Interviewer: The target is the ribosomal silencing factor RsfS: MSELGSDNFQVEPSEHPVLDTHTAVRSEESRAMALRVAEVISDTPASDTLVIDIQDLSSVADYFVICSGDNDRQVRAISRELLDRFEEAGLRPRRQEGDPSSGWMVMDYGDVIVHIFNTRQREFYRLEELWAEAPTLLAIQ

The starting nanobody, numbered sequentially like the target, is: DVQLQESGGGLVQAGGSLRLSCAASGSFSGYDAVGWWRQAPGKEREFVARIFDPDSTRLADSVKGRFTISIDSAENTLALQMNRLKPEDTAVYYCFAYVIMIYWGQGTQVTVSS

Predicted starting complex, target first:
């Protein structure tokens, strides 16, 4: 769940087409959320972080944030840090899937889905290959 | 849990064709991505093809122009039409589905003889 950053419009007469500010604001909010996730992850020992713009390919989300921990313990630590930081901001994922002992955790924040792998599972699944044609917004390490 | 079952594999001569099918326990319209991977003897699993929706498909370079992926919504099946088969296409072919994690089928053997 995310809060839309509503525009505060004054009504104005215009000879030009009115832009759809709600669409632009929502698109900007989901992008900002994805970058915020990556920023939080950058404060953890995670590696190989990608932010991928999947909105033209996926009907269920706008962005993936994918990162790796060295092992299952780090996957758990990264996931807990992310959950704690966003809960302080009043955000919870609408669902979580996976298990640190399996080496793959997923946190579904609606428009942004976060994938936290251990290194072995990252290489095995190559999840980003399924969305290879999607633009990469950010790549760290 | 997502259940996937492949069918249509078999033995075929080089240059021939096969059509693989995958049935799913849920509607394919409910998955974010569906497709096919394959694993040849002694090799790592490799991507073959996937669909996000009817207008968004991707095929591996090694099979472009020879394979076609499609969904039959009426029968709720995913298909892989494989034409001009080569011996190097010999592999176990796995159907997969992505919701927020990846699920695999059991695989169907395709053997292409020269």
């Amino acid at each position: 769940m995310s809060e839309l950053g509503s525009d505060n419009f004054q009504v104005e007469p215009s000879e030009h087409p009115v832009l759809d500010t709600h669409t632009a604001v929502r698109s900007e909010e989901s992008r900002a959320m994805a970058l915020r996730v990556a920023e939080v992850i950058s404060d953890t020992p995670a590696s190989d972080t990608l932010v991928i713009d999947i909105q033209d390919l996926s009907s269920v989300a706008d962005y993936f944030v994918i990162c790796s921990g060295d092992n299952d313990r780090q996957v758990r630590a990264i996931s807990r840090e992310l959950l704690d930081r966003f809960e302080e901001a009043g955000l919870r994922p609408r669902r979580q899937e996976g298990d640190p002992s399996s080496g793959w955790m997923v946190m579904d924040y609606g428009d942004v889905i976060v994938h936290i792998f251990n290194t072995r599972q990252r290489e095995f699944y190559r999840l980003e290959e399924l969305w290879a044609e999607a633009p990469t917004l950010l790549a760290i390490q | 849990d997502v259940q996937l079952q492949e069918s249509g594999g078999g033995l075929v001569q080089a240059g021939g064709s096969l059509r693989l099918s995958c049935a799913a326990s849920g509607s394919f319209s409910g998955y974010d991505a569906v497709g096919w991977w394959r694993q040849a003897p002694g090799k790592e699993r490799e991507f073959v093809a996937r669909i996000f929706d009817p207008d968004s498909t991707r095929l591996a370079d090694s099979v472009k122009g020879r394979f076609t992926i499609s969904i039959d919504s009426a029968e709720n099946t995913l298909a892989l039409q494989m034409n001009r088969l080569k011996p190097e296409d010999t592999a176990v072919y796995y159907c997969f589905a992505y919701v927020i994690m990846i699920y695999w089928g059991q695989g169907t053997q395709v053997t292409v003889s020269s």

Designer: All structures and outcomes here come from computation, not from experiment.

Interviewer: True or false: the binder edit I102Y is predicted to weaken binding.

Designer: True, predicted binding weakens. I102, in CDR3, rests against the target's W104, Y125 and L127. The tyrosine variant cannot be placed reliably, so crowding in that hydrophobic patch is only a guess.

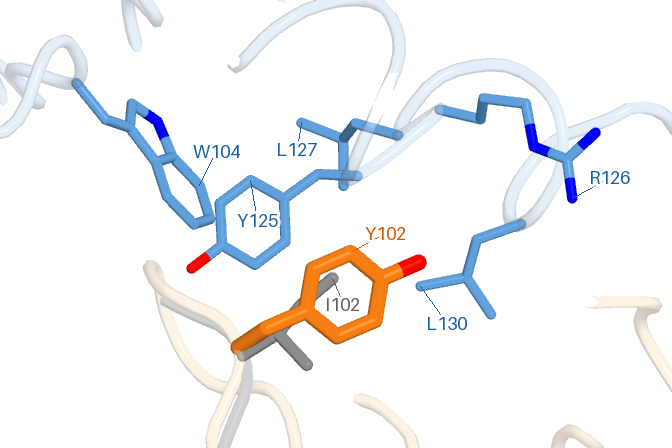
I102Y near target W104, Y125 and L127, with the old side chain gray, the new one orange and target residues blue. In every panel, a dashed line is a polar contact in that particular model; the text follows the consensus of the predictions, so the two can differ.

Interviewer: Is I102V predicted to strengthen or weaken binding?

Designer: It is predicted to weaken it. Valine is a carbon shorter and may underfill the same patch, though again there is no dependable structure to inspect. I102 stays.

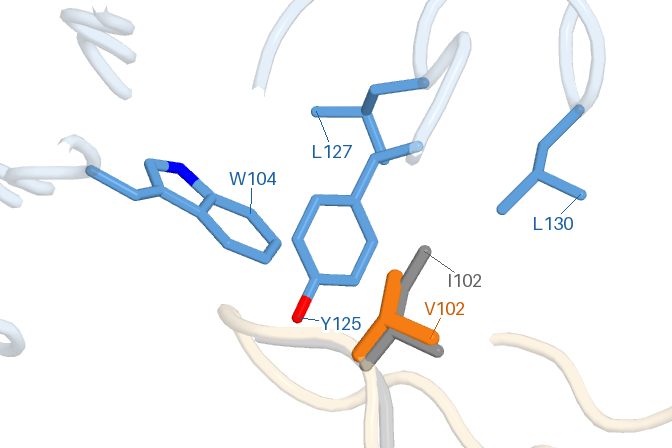
I102V with target W104, Y125, L127 and L130.

Interviewer: Predict the direction in which P54K shifts affinity.

Designer: Upward; predicted affinity rises, and this becomes the working design. The CDR2 proline has no lasting contact, whereas lysine hydrogen-bonds to the backbone of target Q55 and lies along L57, S58 and S59. Next door, binder D53 gains hydrogen bonds to target S59. Replacing the rigid proline may let the loops settle together.

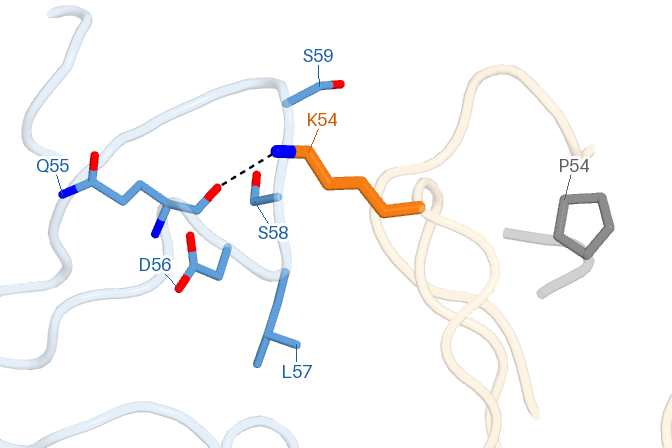
P54K beside target Q55 through S59, with the old binder laid onto the new pose.

Interviewer: True or false: adding D53S makes a weaker predicted binder.

Designer: False, it is predicted to be far stronger, and D53S joins the working design. Serine keeps aspartate's hydrogen bonds to the side chain and backbone of target S59 and adds a backbone-to-backbone bond with L57. Binder A33 also meets target W131. A small hydroxyl side chain probably permits a closer approach without giving up polar bonding.

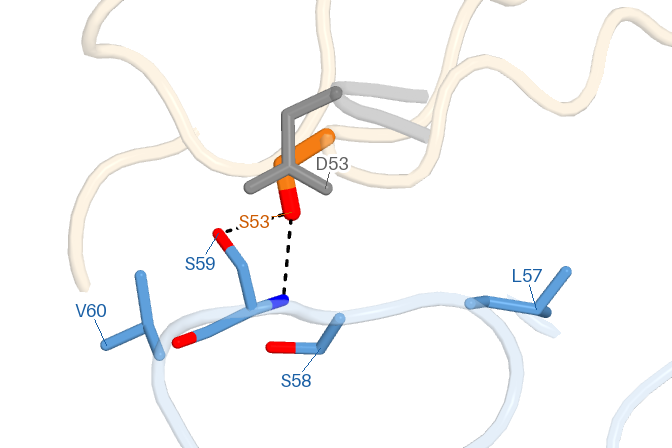
D53S with target L57, S58, S59 and V60.

Interviewer: Is D32E expected to strengthen or weaken binding?

Designer: It is expected to weaken it, so D32 stays. This CDR1 aspartate hydrogen-bonds to target S58 and touches V60 and W131. Glutamate keeps the S58 bond and adds bonds to S59, but leaves W131. Binder A33 loses that tryptophan too, and binder R45 loses bonds to the backbone of target F124 and Y125. The extra length may nudge the binder out of position.

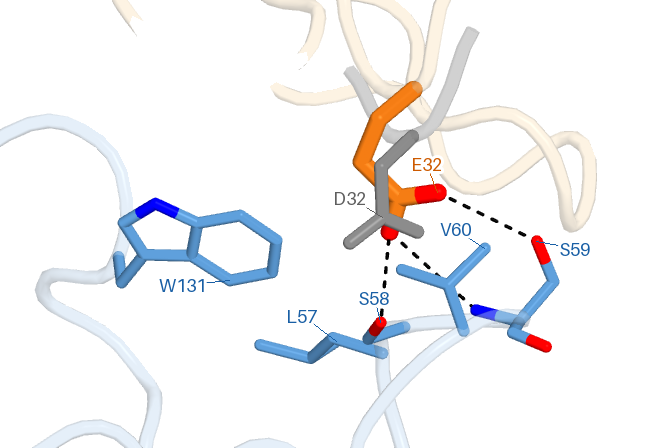
D32E with target S58, S59, V60 and W131.

Interviewer: Which way does Y98L shift predicted affinity?

Designer: Downward; predicted affinity drops. Y98, in CDR3, sits among target F64, H115, L127, L130 and W131 and hydrogen-bonds to H115. Leucine reaches only F64 and W131. It is hydrophobic, but lacks the broad ring and hydroxyl that seem to suit this pocket.

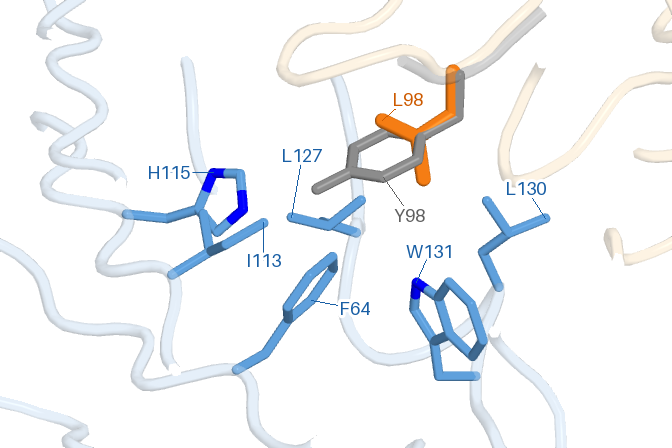
Y98L with target F64, H115, L127, L130 and W131.

Interviewer: True or false: I100V weakens modelled binding.

Designer: False; modelled binding hardly moves, and the working design keeps I100. This CDR3 isoleucine touches target R95, E97 and V106, while valine retains only E97. The lost contacts apparently contribute little.

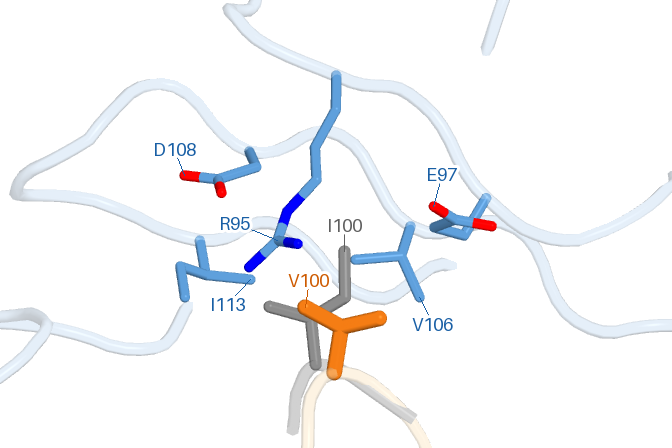
I100V with target R95, E97 and V106.

Interviewer: Is F96Y predicted to strengthen or weaken binding?

Designer: Neither; predicted binding stays about the same, and F96 remains. Either ring, at the base of CDR3, leans on target L130. The added hydroxyl finds no hydrogen-bond partner on the target, which may be why little changes.

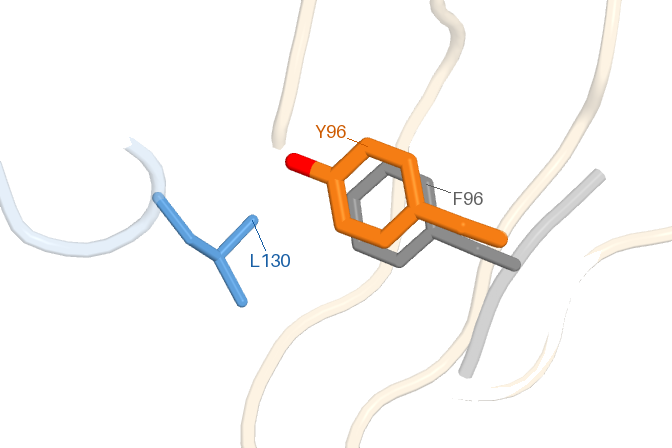
F96Y with target L130.

Interviewer: Predict the direction in which D32Y shifts affinity.

Designer: Downward; predicted affinity drops sharply. Tyrosine spreads over target V60, A61, F64 and W131 but gives up the hydrogen bond to S58. As with glutamate, binder A33 loses target W131 and binder R45 loses its bond to target Y125. Both results suggest that a larger residue here disturbs the fit elsewhere.

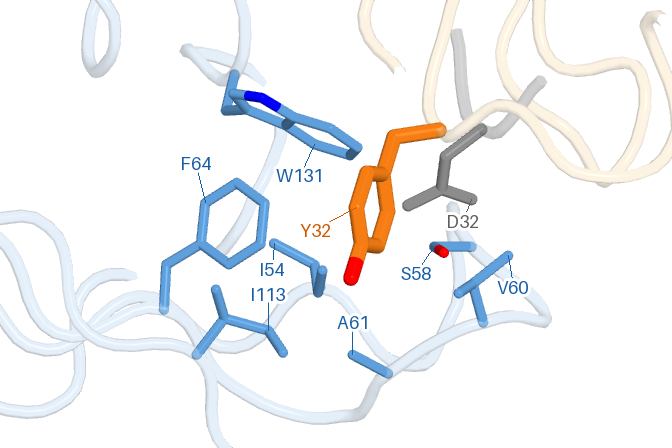
D32Y with target S58, V60, A61, F64 and W131.

Interviewer: True or false: S53I makes a weaker predicted binder.

Designer: True, it is predicted to be far weaker. Serine's hydrogen bonds to target L57 and S59 vanish, and isoleucine only grazes S59. A bulky, nonpolar side chain seems poorly suited to this close, polar meeting of loops.

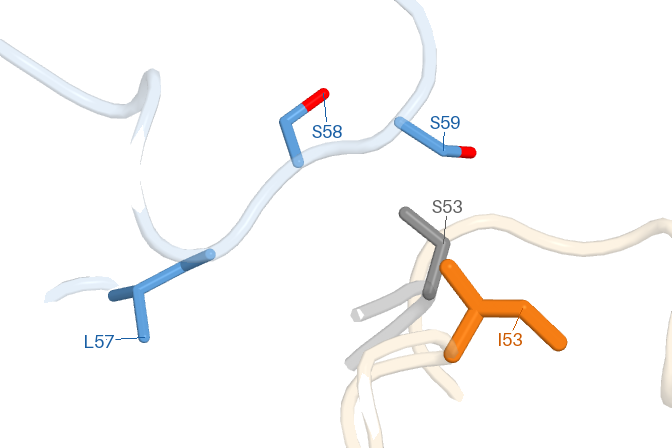
S53I with target L57, S58 and S59.

Interviewer: Is S53T expected to strengthen or weaken binding?

Designer: It is expected to weaken it, so S53 stays. Threonine has a hydroxyl, yet it loses the same bonds and just brushes target S59. Threonine and isoleucine both branch at the first side-chain carbon, unlike serine and aspartate, which both bond to S59. That branch may obstruct the geometry.

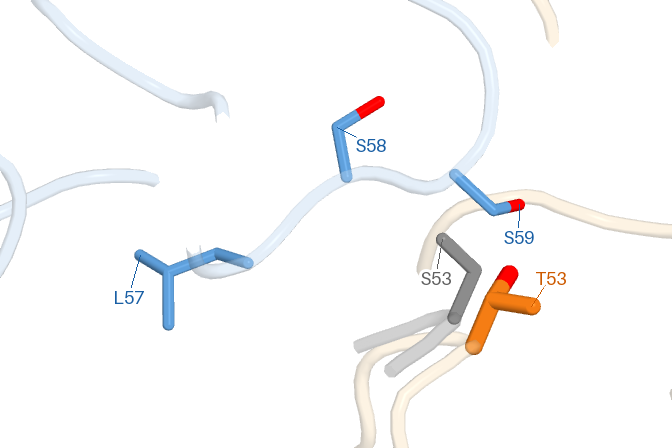
S53T with target L57, S58 and S59.

Interviewer: Which way does Y98I shift computed affinity?

Designer: Downward; computed affinity falls steeply. Isoleucine makes only glancing contact with target L130 and W131, losing tyrosine's packing against F64, H115 and L127 and its bond to H115. Neither aliphatic replacement appears to fill the pocket, although these designs don't separate the ring's value from the hydroxyl's.

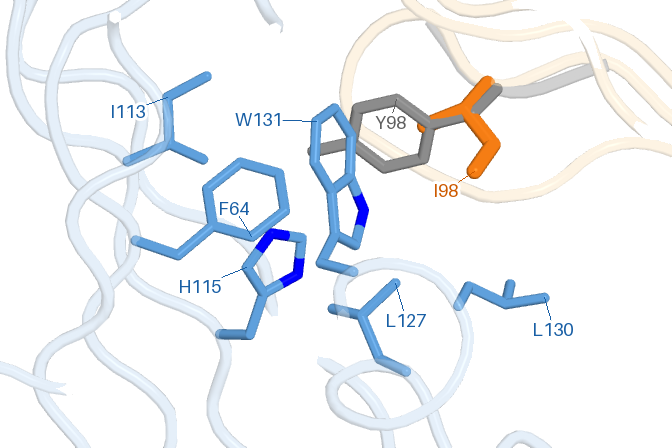
Y98I with target F64, H115, L127, L130 and W131.

Interviewer: True or false: F52L weakens predicted binding.

Designer: False, predicted binding strengthens, and F52L enters the working design. Both CDR2 side chains touch target L57 and W131, so the local contacts don't explain the gain. Elsewhere, binder S56 gains a hydrogen bond to target E133 and binder R58 to the backbone of target E129, while binder D32 loses some packing. Perhaps the smaller leucine lets the loop settle differently.

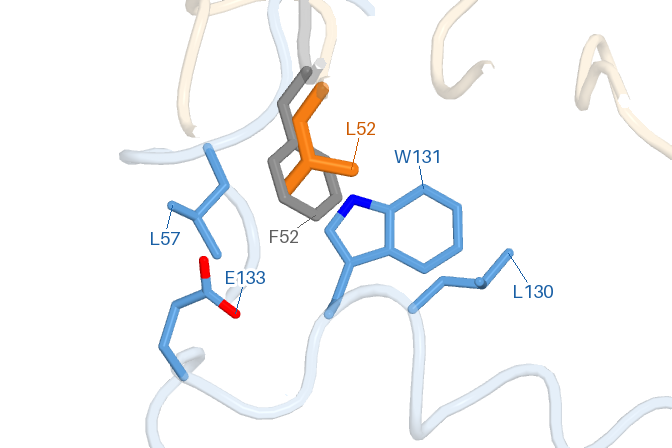
F52L with target L57, L130, W131 and E133.

Interviewer: Is M101D predicted to strengthen or weaken binding?

Designer: It is predicted to weaken it greatly. The CDR3 methionine stretches across target E97, G98, W104 and V106. Aspartate loses that packing and puts a negative charge beside E97. Repulsion and lost hydrophobic contact probably both contribute.

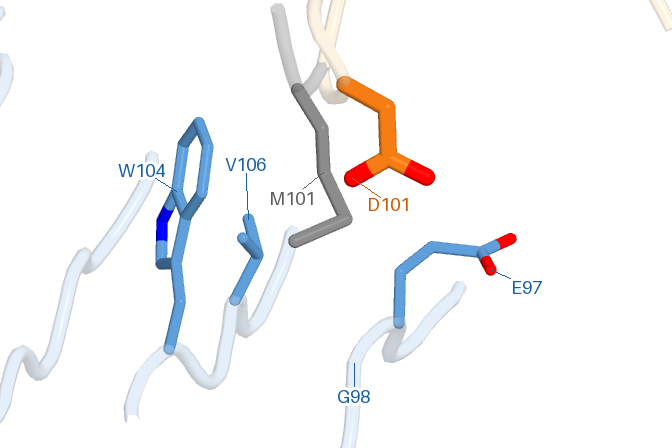
M101D with target E97, G98, W104 and V106.

Interviewer: Predict the direction in which R50M shifts affinity.

Designer: Downward; predicted affinity drops a long way. R50, in CDR2, forms a salt bridge with target E133 and hydrogen-bonds to the backbone of L130. Methionine merely rests against L130. The site seems to need arginine's charge and hydrogen-bond donors, which a long nonpolar chain cannot supply.

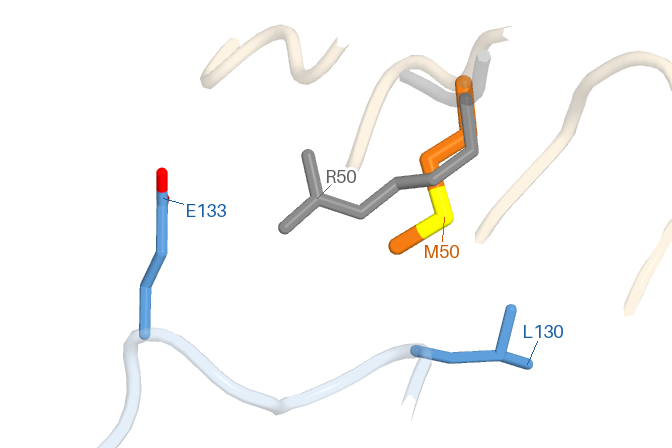
R50M with target L130 and E133.

Interviewer: True or false: A33W makes a weaker predicted binder.

Designer: True, it is predicted to be much weaker, so A33 stays. This CDR1 alanine tucks against target W131. Tryptophan may simply be too large, but the modelled complex is too uncertain to show what it does.

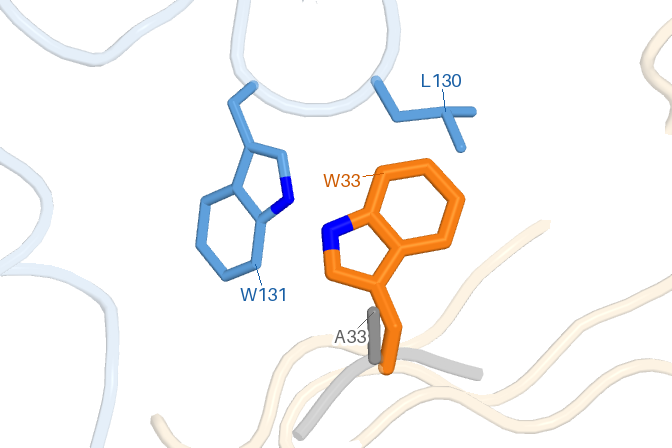
A33W with target L130 and W131.

Interviewer: Which design comes out best overall?

Designer: The one carrying F52L+D53S+P54K, all in CDR2. It is predicted to bind far better than the starting nanobody, and its interface is modelled with confidence. Its sequence is: DVQLQESGGGLVQAGGSLRLSCAASGSFSGYDAVGWWRQAPGKEREFVARILSKDSTRLADSVKGRFTISIDSAENTLALQMNRLKPEDTAVYYCFAYVIMIYWGQGTQVTVSS

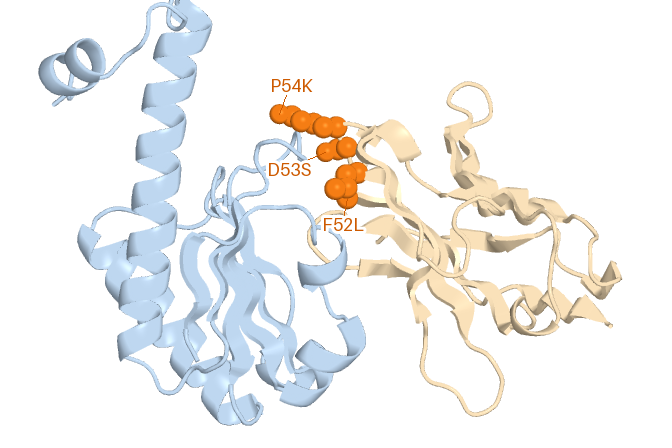
The whole final complex, with the target pale blue, the binder pale orange and the side chains of F52L+D53S+P54K as orange spheres.

Interviewer: What does this target want from a binder?

Designer: The predictions favor a well-filled hydrophobic center. Binder position 98 suits tyrosine, packed among target F64, L127 and W131 and bonded to H115. Methionine at 101 and isoleucine at 102 cover the surface around target W104. Position 100 tolerates valine, and 96 takes phenylalanine or tyrosine.

Along the target loop from Q55 to V60, they favor a close, hydrogen-bonded fit: serine at binder position 53, lysine rather than proline at 54, and a short aspartate at 32. Beside target W131, they prefer leucine to phenylalanine at 52 and a small alanine at 33. Arginine at 50 supplies the positive partner for target E133.

They argue against extra bulk at binder positions 32 and 33, branching next to the backbone at 53, aliphatic replacements at 98, a nonpolar residue at 50, a negative charge at 101, and tyrosine or valine at 102.